# Binder variants against the putative pre-16S rRNA nuclease of Coxiella burnetii

Target, the Coxiella burnetii putative pre-16S rRNA nuclease: MPNQNLIALGFDFGMKRIGVAVGQTVTHSANAIAILKAQDGVPDWEKIKMLIETWHANVLVVGIPYNMDGSEQTLTFAARKFARKLQTRFGLPVSMVDERLTTIEAKRQWYEQGLTKRPQHLDNYAAKLILEQWLQEQKNE

Starting minibinder: MSEAEKERRLKGLRELNGEFAPIAQKVIDPNASEANLRRWLPQMKEILAQMKALRANGRVGSPYKFYAGDTPKFIKEVEARLAAM

Predicted starting complex, target first:
């Protein structure tokens, strides 16, 4: 069965900022596009609606931030709540990606070792990596 | 650049990607015929040329980079497969 091309938005959830990337399944590629402000994990939902409409997104992807040992943290539960709100508000499929399965930790260690400057857009880079992980998972379907 | 022009370019890139995506899905089939690859190659090249004409910078991100960034890779792959036939 051939897969239809899907346009996906990926989210790197945070309590103060949410990184956003866009990707598509036909190329399996993603690009960072925005950082949204949030108050206690609550974004301006109208800005998310505008991104969905601008990019004609078909599916939403949320990274789930576990501790490295696999245990859950407060941010883990908040990210799941954010994903549920995305689904109820926009009626689009929402997939979750375990952030430990991405290259985010390797990038954070490389950054913390002072090998690169700390950029303002680091959060939407994480969203790109989250979405790339989801895209790789779609290749086997 | 005006907001109207940004919207025009984004719409154009999205429409061109709508033309590209079905071709790209057929191209990745390793069993695609030589005749089909020769027919699709100029179509992909024309789509890329039109996307380049809509290249612009924007605060939301780079629509050109997102829509057009991988098109050259598909073209190069088809060219390599045809050379091997």
């Amino acid at each position: 069965m051939p897969n239809q091309n899907l346009i996906a938005l990926g989210f790197d959830f945070g309590m103060k900022r949410i990184g956003v990337a866009v990707g598509q399944t036909v190329t399996h590629s993603a690009n960072a596009i925005a950082i949204l402000k949030a108050q206690d994990g609550v974004p301006d939902w109208e800005k998310i609606k505008m991104l969905i409409e601008t990019w004609h997104a078909n599916v939403l992807v949320v990274g789930i931030p576990y501790n490295m040992d696999g245990s859950e943290q407060t941010l883990t539960f908040a990210a799941r709540k954010f994903a549920r709100k995305l689904q109820t508000r926009f009626g689009l499929p929402v997939s979750m990606v375990d952030e430990r399965l991405t290259t985010i930790e390797a990038k954070r260690q490389w950054y913390e070792q002072g090998l690169t400057k700390r950029p303002q857009h680091l959060d939407n880079y994480a969203a790109k990596l989250i979405l790339e992980q989801w895209l790789q998972e779609q290749k086997n379907e | 650049m005006s907001e109207a022009e940004k919207e025009r370019r984004l719409k154009g890139l999205r429409e061109l990607n709508g033309e590209f995506a079905p071709i790209a899905q057929k191209v990745i089939d390793p069993n695609a015929s030589e005749a089909n690859l020769r027919r699709w190659l100029p179509q992909m090249k024309e789509i890329l040329a039109q996307m380049k004409a809509l290249r612009a910078n924007g605060r939301v991100g780079s629509p050109y980079k997102f829509y057009a960034g991988d098109t050259p890779k598909f073209i190069k792959e088809v060219e390599a497969r045809l050379a091997a036939m």

Every structure and binding outcome here is a prediction drawn from a modeled interface, not a measurement.

## Trial 1: I28K

The predicted binding verdict for I28K in the binder is a large improvement. I28, on helix 1, has no steady contact with the target, whereas K28 hydrogen bonds to target H28 and the backbone of target V26. Lysine's long, amine-tipped side chain probably reaches polar partners that isoleucine cannot use. This variant becomes the running best.

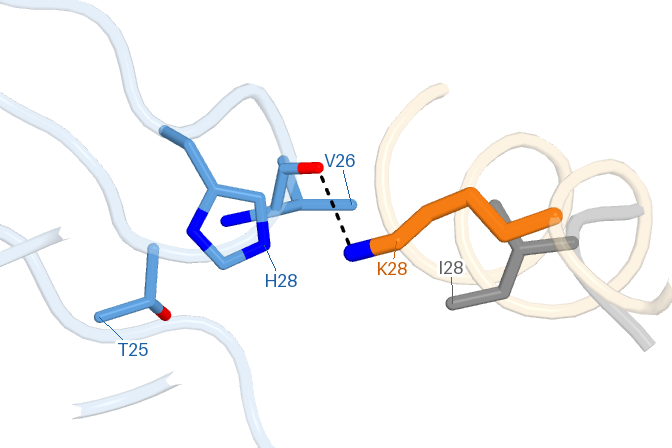
I28K beside target T25, V26 and H28, with the old side chain gray, the new one orange and target residues blue. Throughout, dashed lines are the polar contacts of just the one model drawn; the text follows the consensus of the predictions, so the two can differ.

## Trial 2: V60W, G61I, K65N and D70N

With V60W, G61I, K65N and D70N, the binder is predicted to underperform the running best. All four sit on helix 3. W60 loses valine's packing against target I33, and I61 loses glycine's backbone hydrogen bond with target A32. N65, like lysine, only grazes target N31. N70 still bonds to target S29 but trades packing against target T27 for a bond to its backbone. Helix 1 contacts also shift, so no single cause stands out. None of the changes is kept.

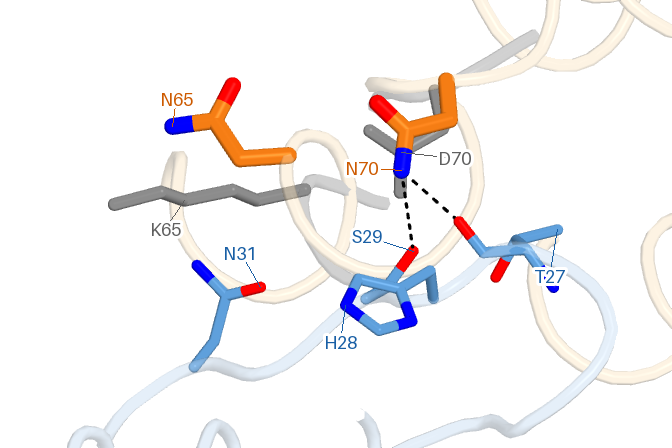
D70N and K65N with target T27, H28, S29 and N31.

## Trial 3: L10N, Q25H, K65L and D70S

The variant carrying L10N, Q25H, K65L and D70S shows a large loss of predicted affinity. It cannot be placed reliably on the target, so only the old contacts offer clues. On helix 1, L10 rests against target T54, and Q25 against target N3 and V26. On helix 3, K65 brushes target N31 and D70 engages target T27 and S29. Disturbing both helices may remove too much support, and the running best stands.

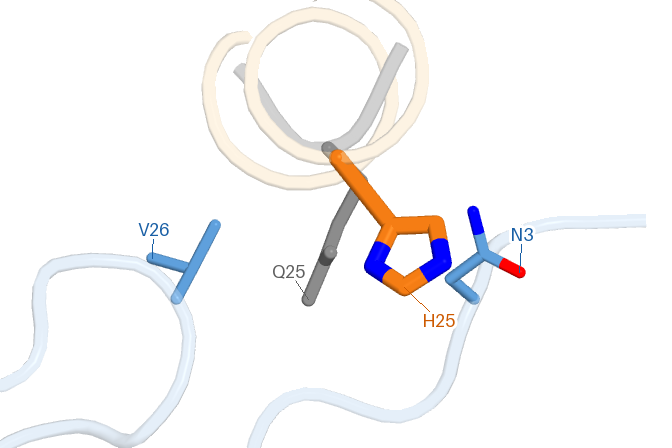
Q25H with target N3 and V26.

## Trial 4: R14T, N17L, A21N and D70L

For R14T, N17L, A21N and D70L, the model expects binding to fall sharply. In the running best, R14 hydrogen bonds to target T54 and H56, N17 to target Q24, and D70 to target S29, while A21 lies against target N5 and V26. Leucine side chains cannot hydrogen bond and threonine lacks arginine's reach, which may be why no dependable complex emerges. The set is dropped.

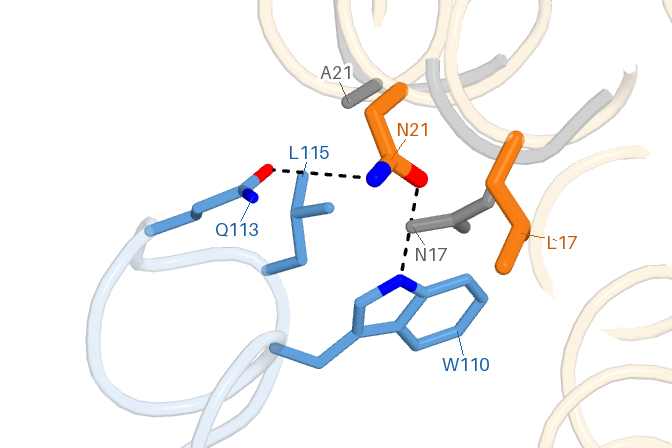
A21N and N17L with target W110, Q113 and L115, the old binder overlaid on the new pose.

## Trial 5: D70N

D70N yields a binder predicted to grip the target less firmly than the running best. Asparagine keeps the hydrogen bond to target S29 and bonds to the backbone of target T27, but no longer packs against that residue. Binder A21 also loses touch with target V26. Because aspartate and asparagine are so similar in shape, the charge or the pattern of hydrogen bond acceptors probably matters. This change could account for the decline in trial 2, and D70 stays.

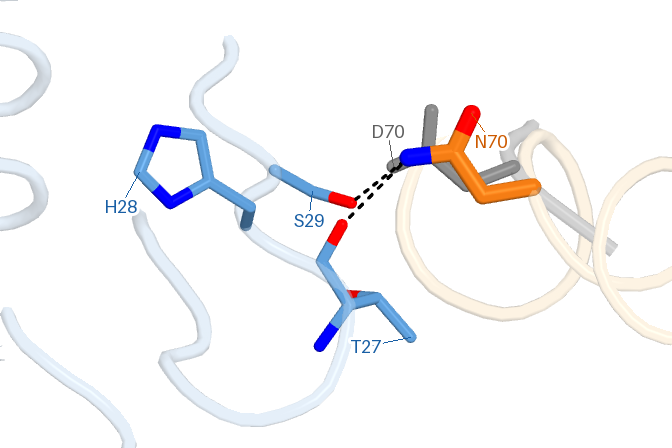
D70N with target T27, H28 and S29.

## Trial 6: A21N

What A21N does, basically, is greatly reduce predicted binding. Alanine's methyl group on helix 1 fits against target N5 and V26, while the asparagine variant has no trustworthy placement. The likely reason is that this spot leaves little room for a larger side chain. A21N alone could explain trial 4, though that does not clear the other changes made there. A21 stays.

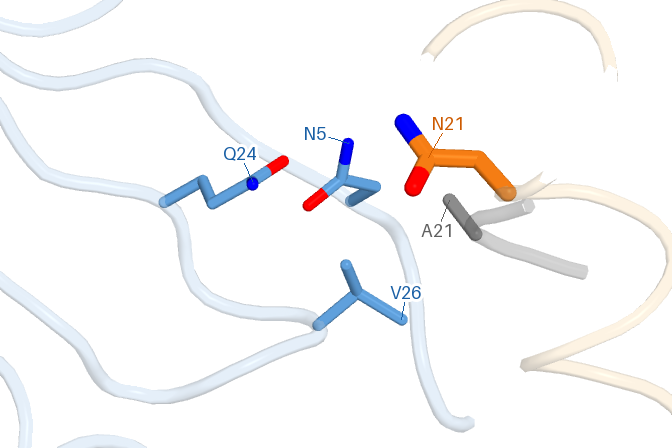
A21N with target N5, Q24 and V26.

## Trial 7: G61R

The verdict for G61R is that predicted binding stays about the same. Glycine's backbone hydrogen bond with target A32 disappears, and arginine finds no lasting partner. Binder R14 also loses its bond to target H56, and binder Q25 its packing against target V26. These contacts appear dispensable here, a reminder that not every modeled contact contributes much. The running best keeps G61.

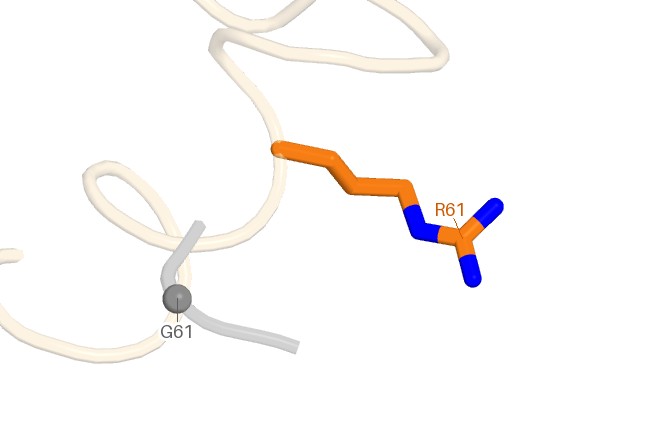
G61R, the old binder overlaid on the new pose, with no target residue near enough to draw.

## Trial 8: L10I, N17D, Q25H and P42A

Assessed with L10I, N17D, Q25H and P42A, the binder is predicted to fall far short of the running best. Its position on the target is uncertain. The helix 1 changes alter residues that meet target T54, Q24, N3 and V26, while P42, on helix 2, has no steady target contact. Aspartate lacks the amide hydrogens that N17 may donate to target Q24, but this trial cannot isolate that effect. Nothing is carried forward.

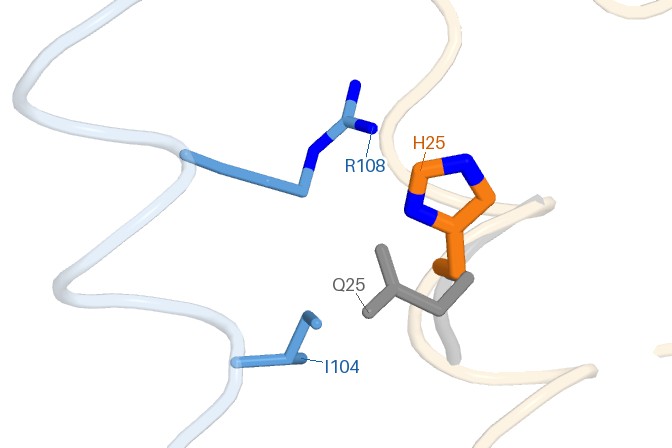
Q25H with target I104 and R108, the old binder overlaid on the new pose.

## Trial 9: R14T, A21L, Q25Y and Y67H

The variant with R14T, A21L, Q25Y and Y67H suffers a large loss of predicted affinity. No convincing bound arrangement is found. Leucine may crowd the space A21 occupies beside target N5 and V26, with Y25 adding bulk one turn away. Threonine may fail to reach target T54 and H56, and histidine offers target W55 a smaller, more polar ring. All four are discarded.

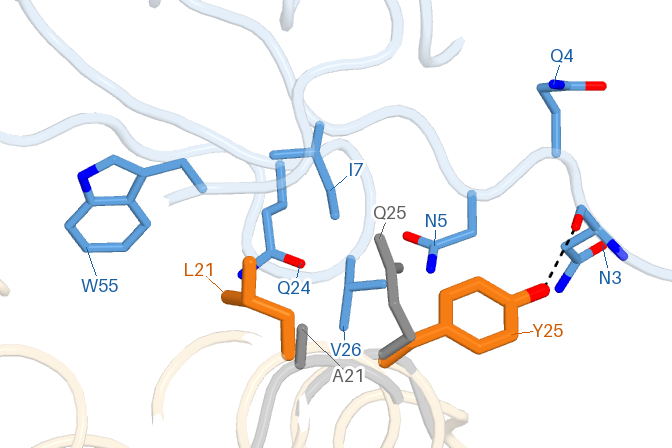
Q25Y and A21L with target N3, Q4, N5, I7, Q24, V26 and W55, the old binder overlaid on the new pose.

## Trial 10: F66N

For F66N, the model expects binding to drop steeply. F66, on helix 3, lies across target I7, V22, G23, Q24 and N31 in the strands, and against target W55 in a helix. With asparagine there, the binder no longer docks reliably. The large nonpolar ring probably acts as an anchor that a small amide cannot replace, and F66 is retained.

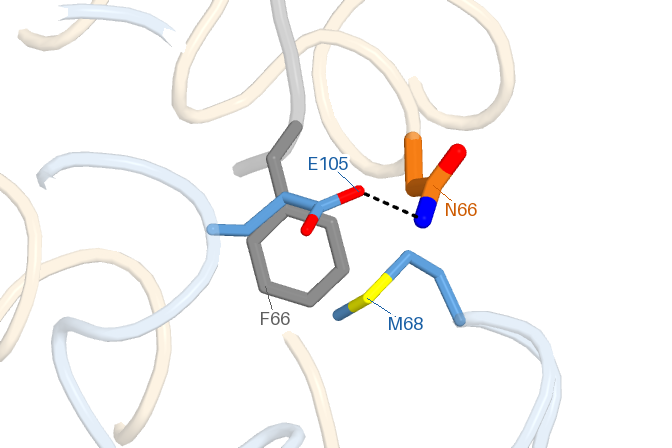
F66N with target M68 and E105, the old binder overlaid on the new pose.

## Trial 11: L10H, R14H, K28M and S62F

L10H, R14H, K28M and S62F yield a binder expected to hold the target far less firmly than the running best. Position 10 shifts from target T54 to W55. H14 still touches target H56 but loses arginine's hydrogen bonds, and M28 merely skims target V26 and H28, where lysine bonds. F62 covers target V22, N31, I33 and W55, much more than serine does, while binder F66 loses target I7. The added packing apparently cannot offset the losses, and the set is dropped.

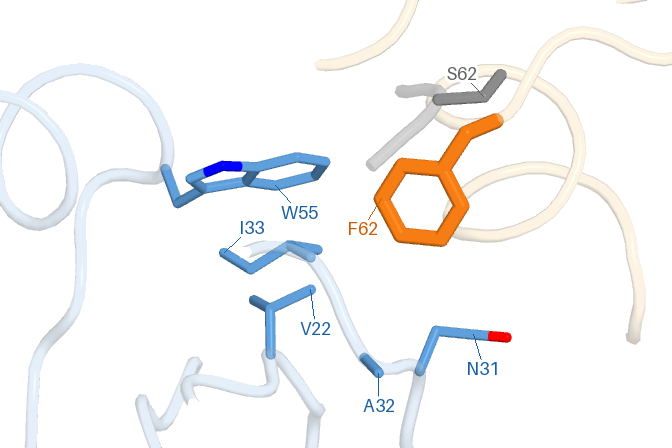
S62F with target V22, N31, A32, I33 and W55.

## Trial 12: A21Y

In essence, A21Y cuts predicted binding severely. Tyrosine keeps alanine's packing partners, target N5 and V26, adds target Q4, and hydrogen bonds to the backbone of target N3, Q4 and N5. Binder R14 loses its bond to target H56, but trial 7 tolerates that loss. The contacts therefore do not explain the result, though strain from fitting a large ring is possible. A21 stays.

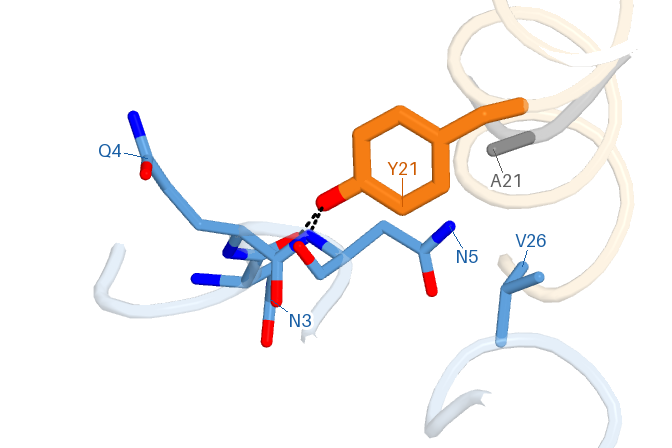
A21Y with target N3, Q4, N5 and V26.

## Trial 13: A24L, G61L, Y67E and D70L

The computed verdict for A24L, G61L, Y67E and D70L is much worse binding. The new contacts are too uncertain to read. Glutamate puts a charge where Y67 lies against target W55, and L70 cannot reproduce aspartate's bond to target S29. Either could hurt, as could the added bulk at position 24, near target V26, or at 61, near target A32. The running best is unchanged.

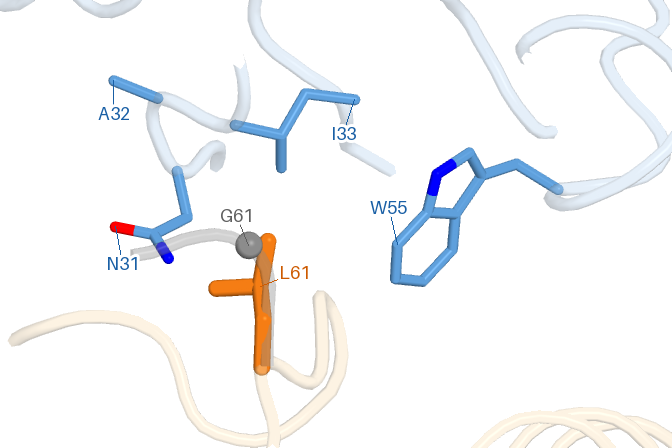
G61L with target N31, A32, I33 and W55.

## Trial 14: A21L, K28E, F66M and Y67L

With A21L, K28E, F66M and Y67L, the binder is predicted to underperform the running best by a wide margin. The model settles on no credible complex. The changes enlarge position 21, reverse the charge facing target V26 and H28, and remove aromatic rings that meet target W55. Each is a plausible cause, and none is kept.

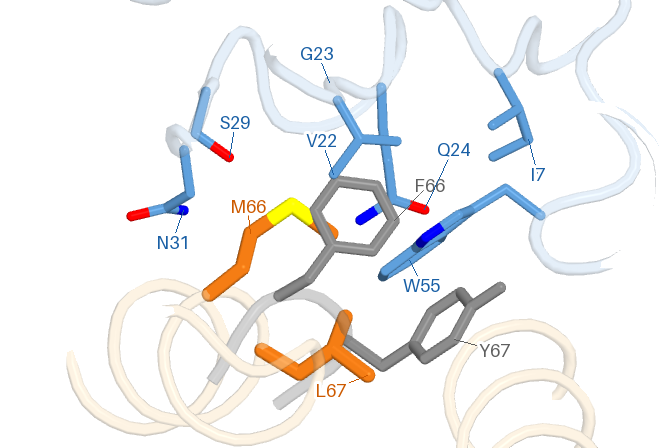
F66M and Y67L with target I7, V22, G23, Q24, S29, N31 and W55.

## Trial 15: L10I, S62T, P63V and Y67F

The variant combining L10I, S62T, P63V and Y67F shows a gain in predicted affinity. I10 keeps the contact with target T54, and V63 and F67 stay against target W55. Where S62 only brushes target W55, T62 packs against it and target I33. Binder R14 also picks up target W55, although A21 loses target V26 and F66 loses target I7. A slightly more nonpolar face on helix 3 may suit this patch, but the credit belongs to the group. All four changes enter the running best.

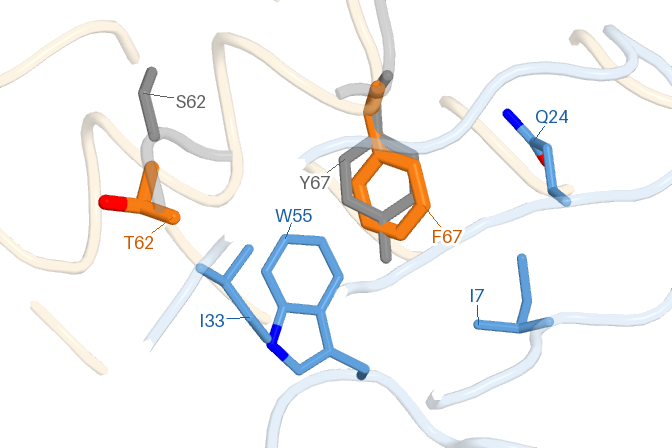
Y67F and S62T with target I7, Q24, I33 and W55.

## Trial 16: A21Y, F66S, F67L and F74H

For A21Y, F66S, F67L and F74H, binding is expected to fall far below that of the running best. No reliable docking results. A21Y is already damaging alone, and serine at 66 probably fails as asparagine does. F67L and F74H also alter side chains that meet target W55 and T27, respectively, with effects that cannot be separated. The variant is set aside.

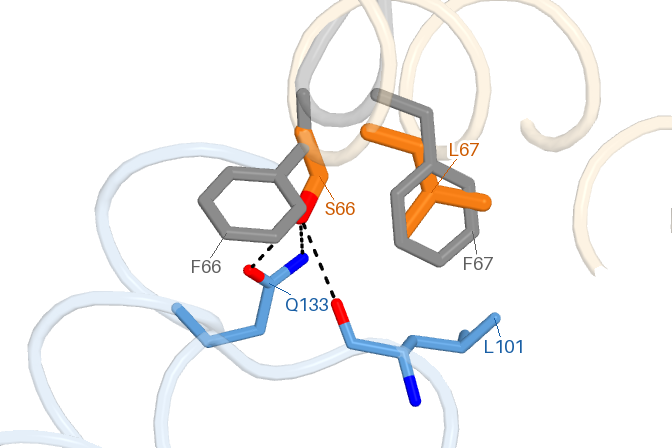
F66S and F67L with target L101 and Q133, the old binder overlaid on the new pose.

## Trial 17: N57P, P72I, K73M and F74V

N57P, P72I, K73M and F74V yield a binder predicted to grip the target more firmly than the running best. On helix 3, M73 packs against target T27 where lysine has no steady contact, while V74 retains only a trace of phenylalanine's contact with that residue. Binder F20 also gains target T27, D70 gains a hydrogen bond to target Q24, and T62 loses target W55. Positions 57 and 72 make no steady target contact before or after, but placing proline in a loop and removing it from a helix may steady the fold. All four are kept.

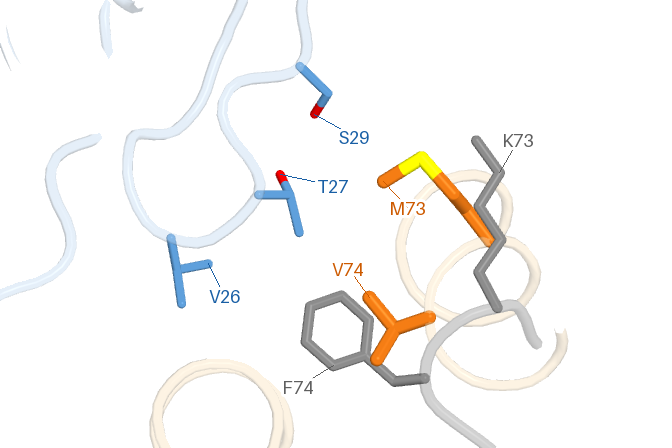
F74V and K73M with target V26, T27 and S29.

## The final design

The overall best combines I28K with the changes from trials 15 and 17, and is predicted to bind far better than the start.

Final sequence: MSEAEKERRIKGLRELNGEFAPIAQKVKDPNASEANLRRWLPQMKEILAQMKALRAPGRVGTVYKFFAGDTIMVIKEVEARLAAM

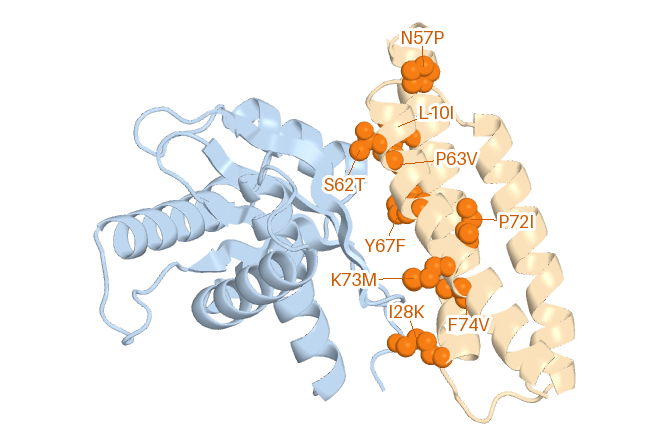
The final complex, with the target pale blue, the binder pale orange and side chains that differ from the start as orange spheres.

## What this target wants from a binder

The predictions favor a nonpolar helix 3 face centered on F66, which covers the target's strands and W55. V63 and F67 also meet target W55, and T62 meets target I33. Nearby, aspartate is preferred to asparagine at position 70, where it hydrogen bonds to target Q24, T27 and S29, while binder F20 and M73 pack around target T27.

On helix 1, the predictions favor a small alanine at 21 and lysine at 28. K28 gives the only gain traced to a single change, although its hydrogen bonds are not among the final model's main contacts. The best design also keeps long, polar R14 against target T54, W55 and H56, N17 bonded to target Q24, I10 against target T54 and Q25 against target V26, though none of these positions is tested alone.

The clearest things to avoid are a larger residue at 21, a small polar residue at 66, and loss of the carboxylate at 70. Extra contacts alone, as A21Y shows, do not guarantee better predicted binding.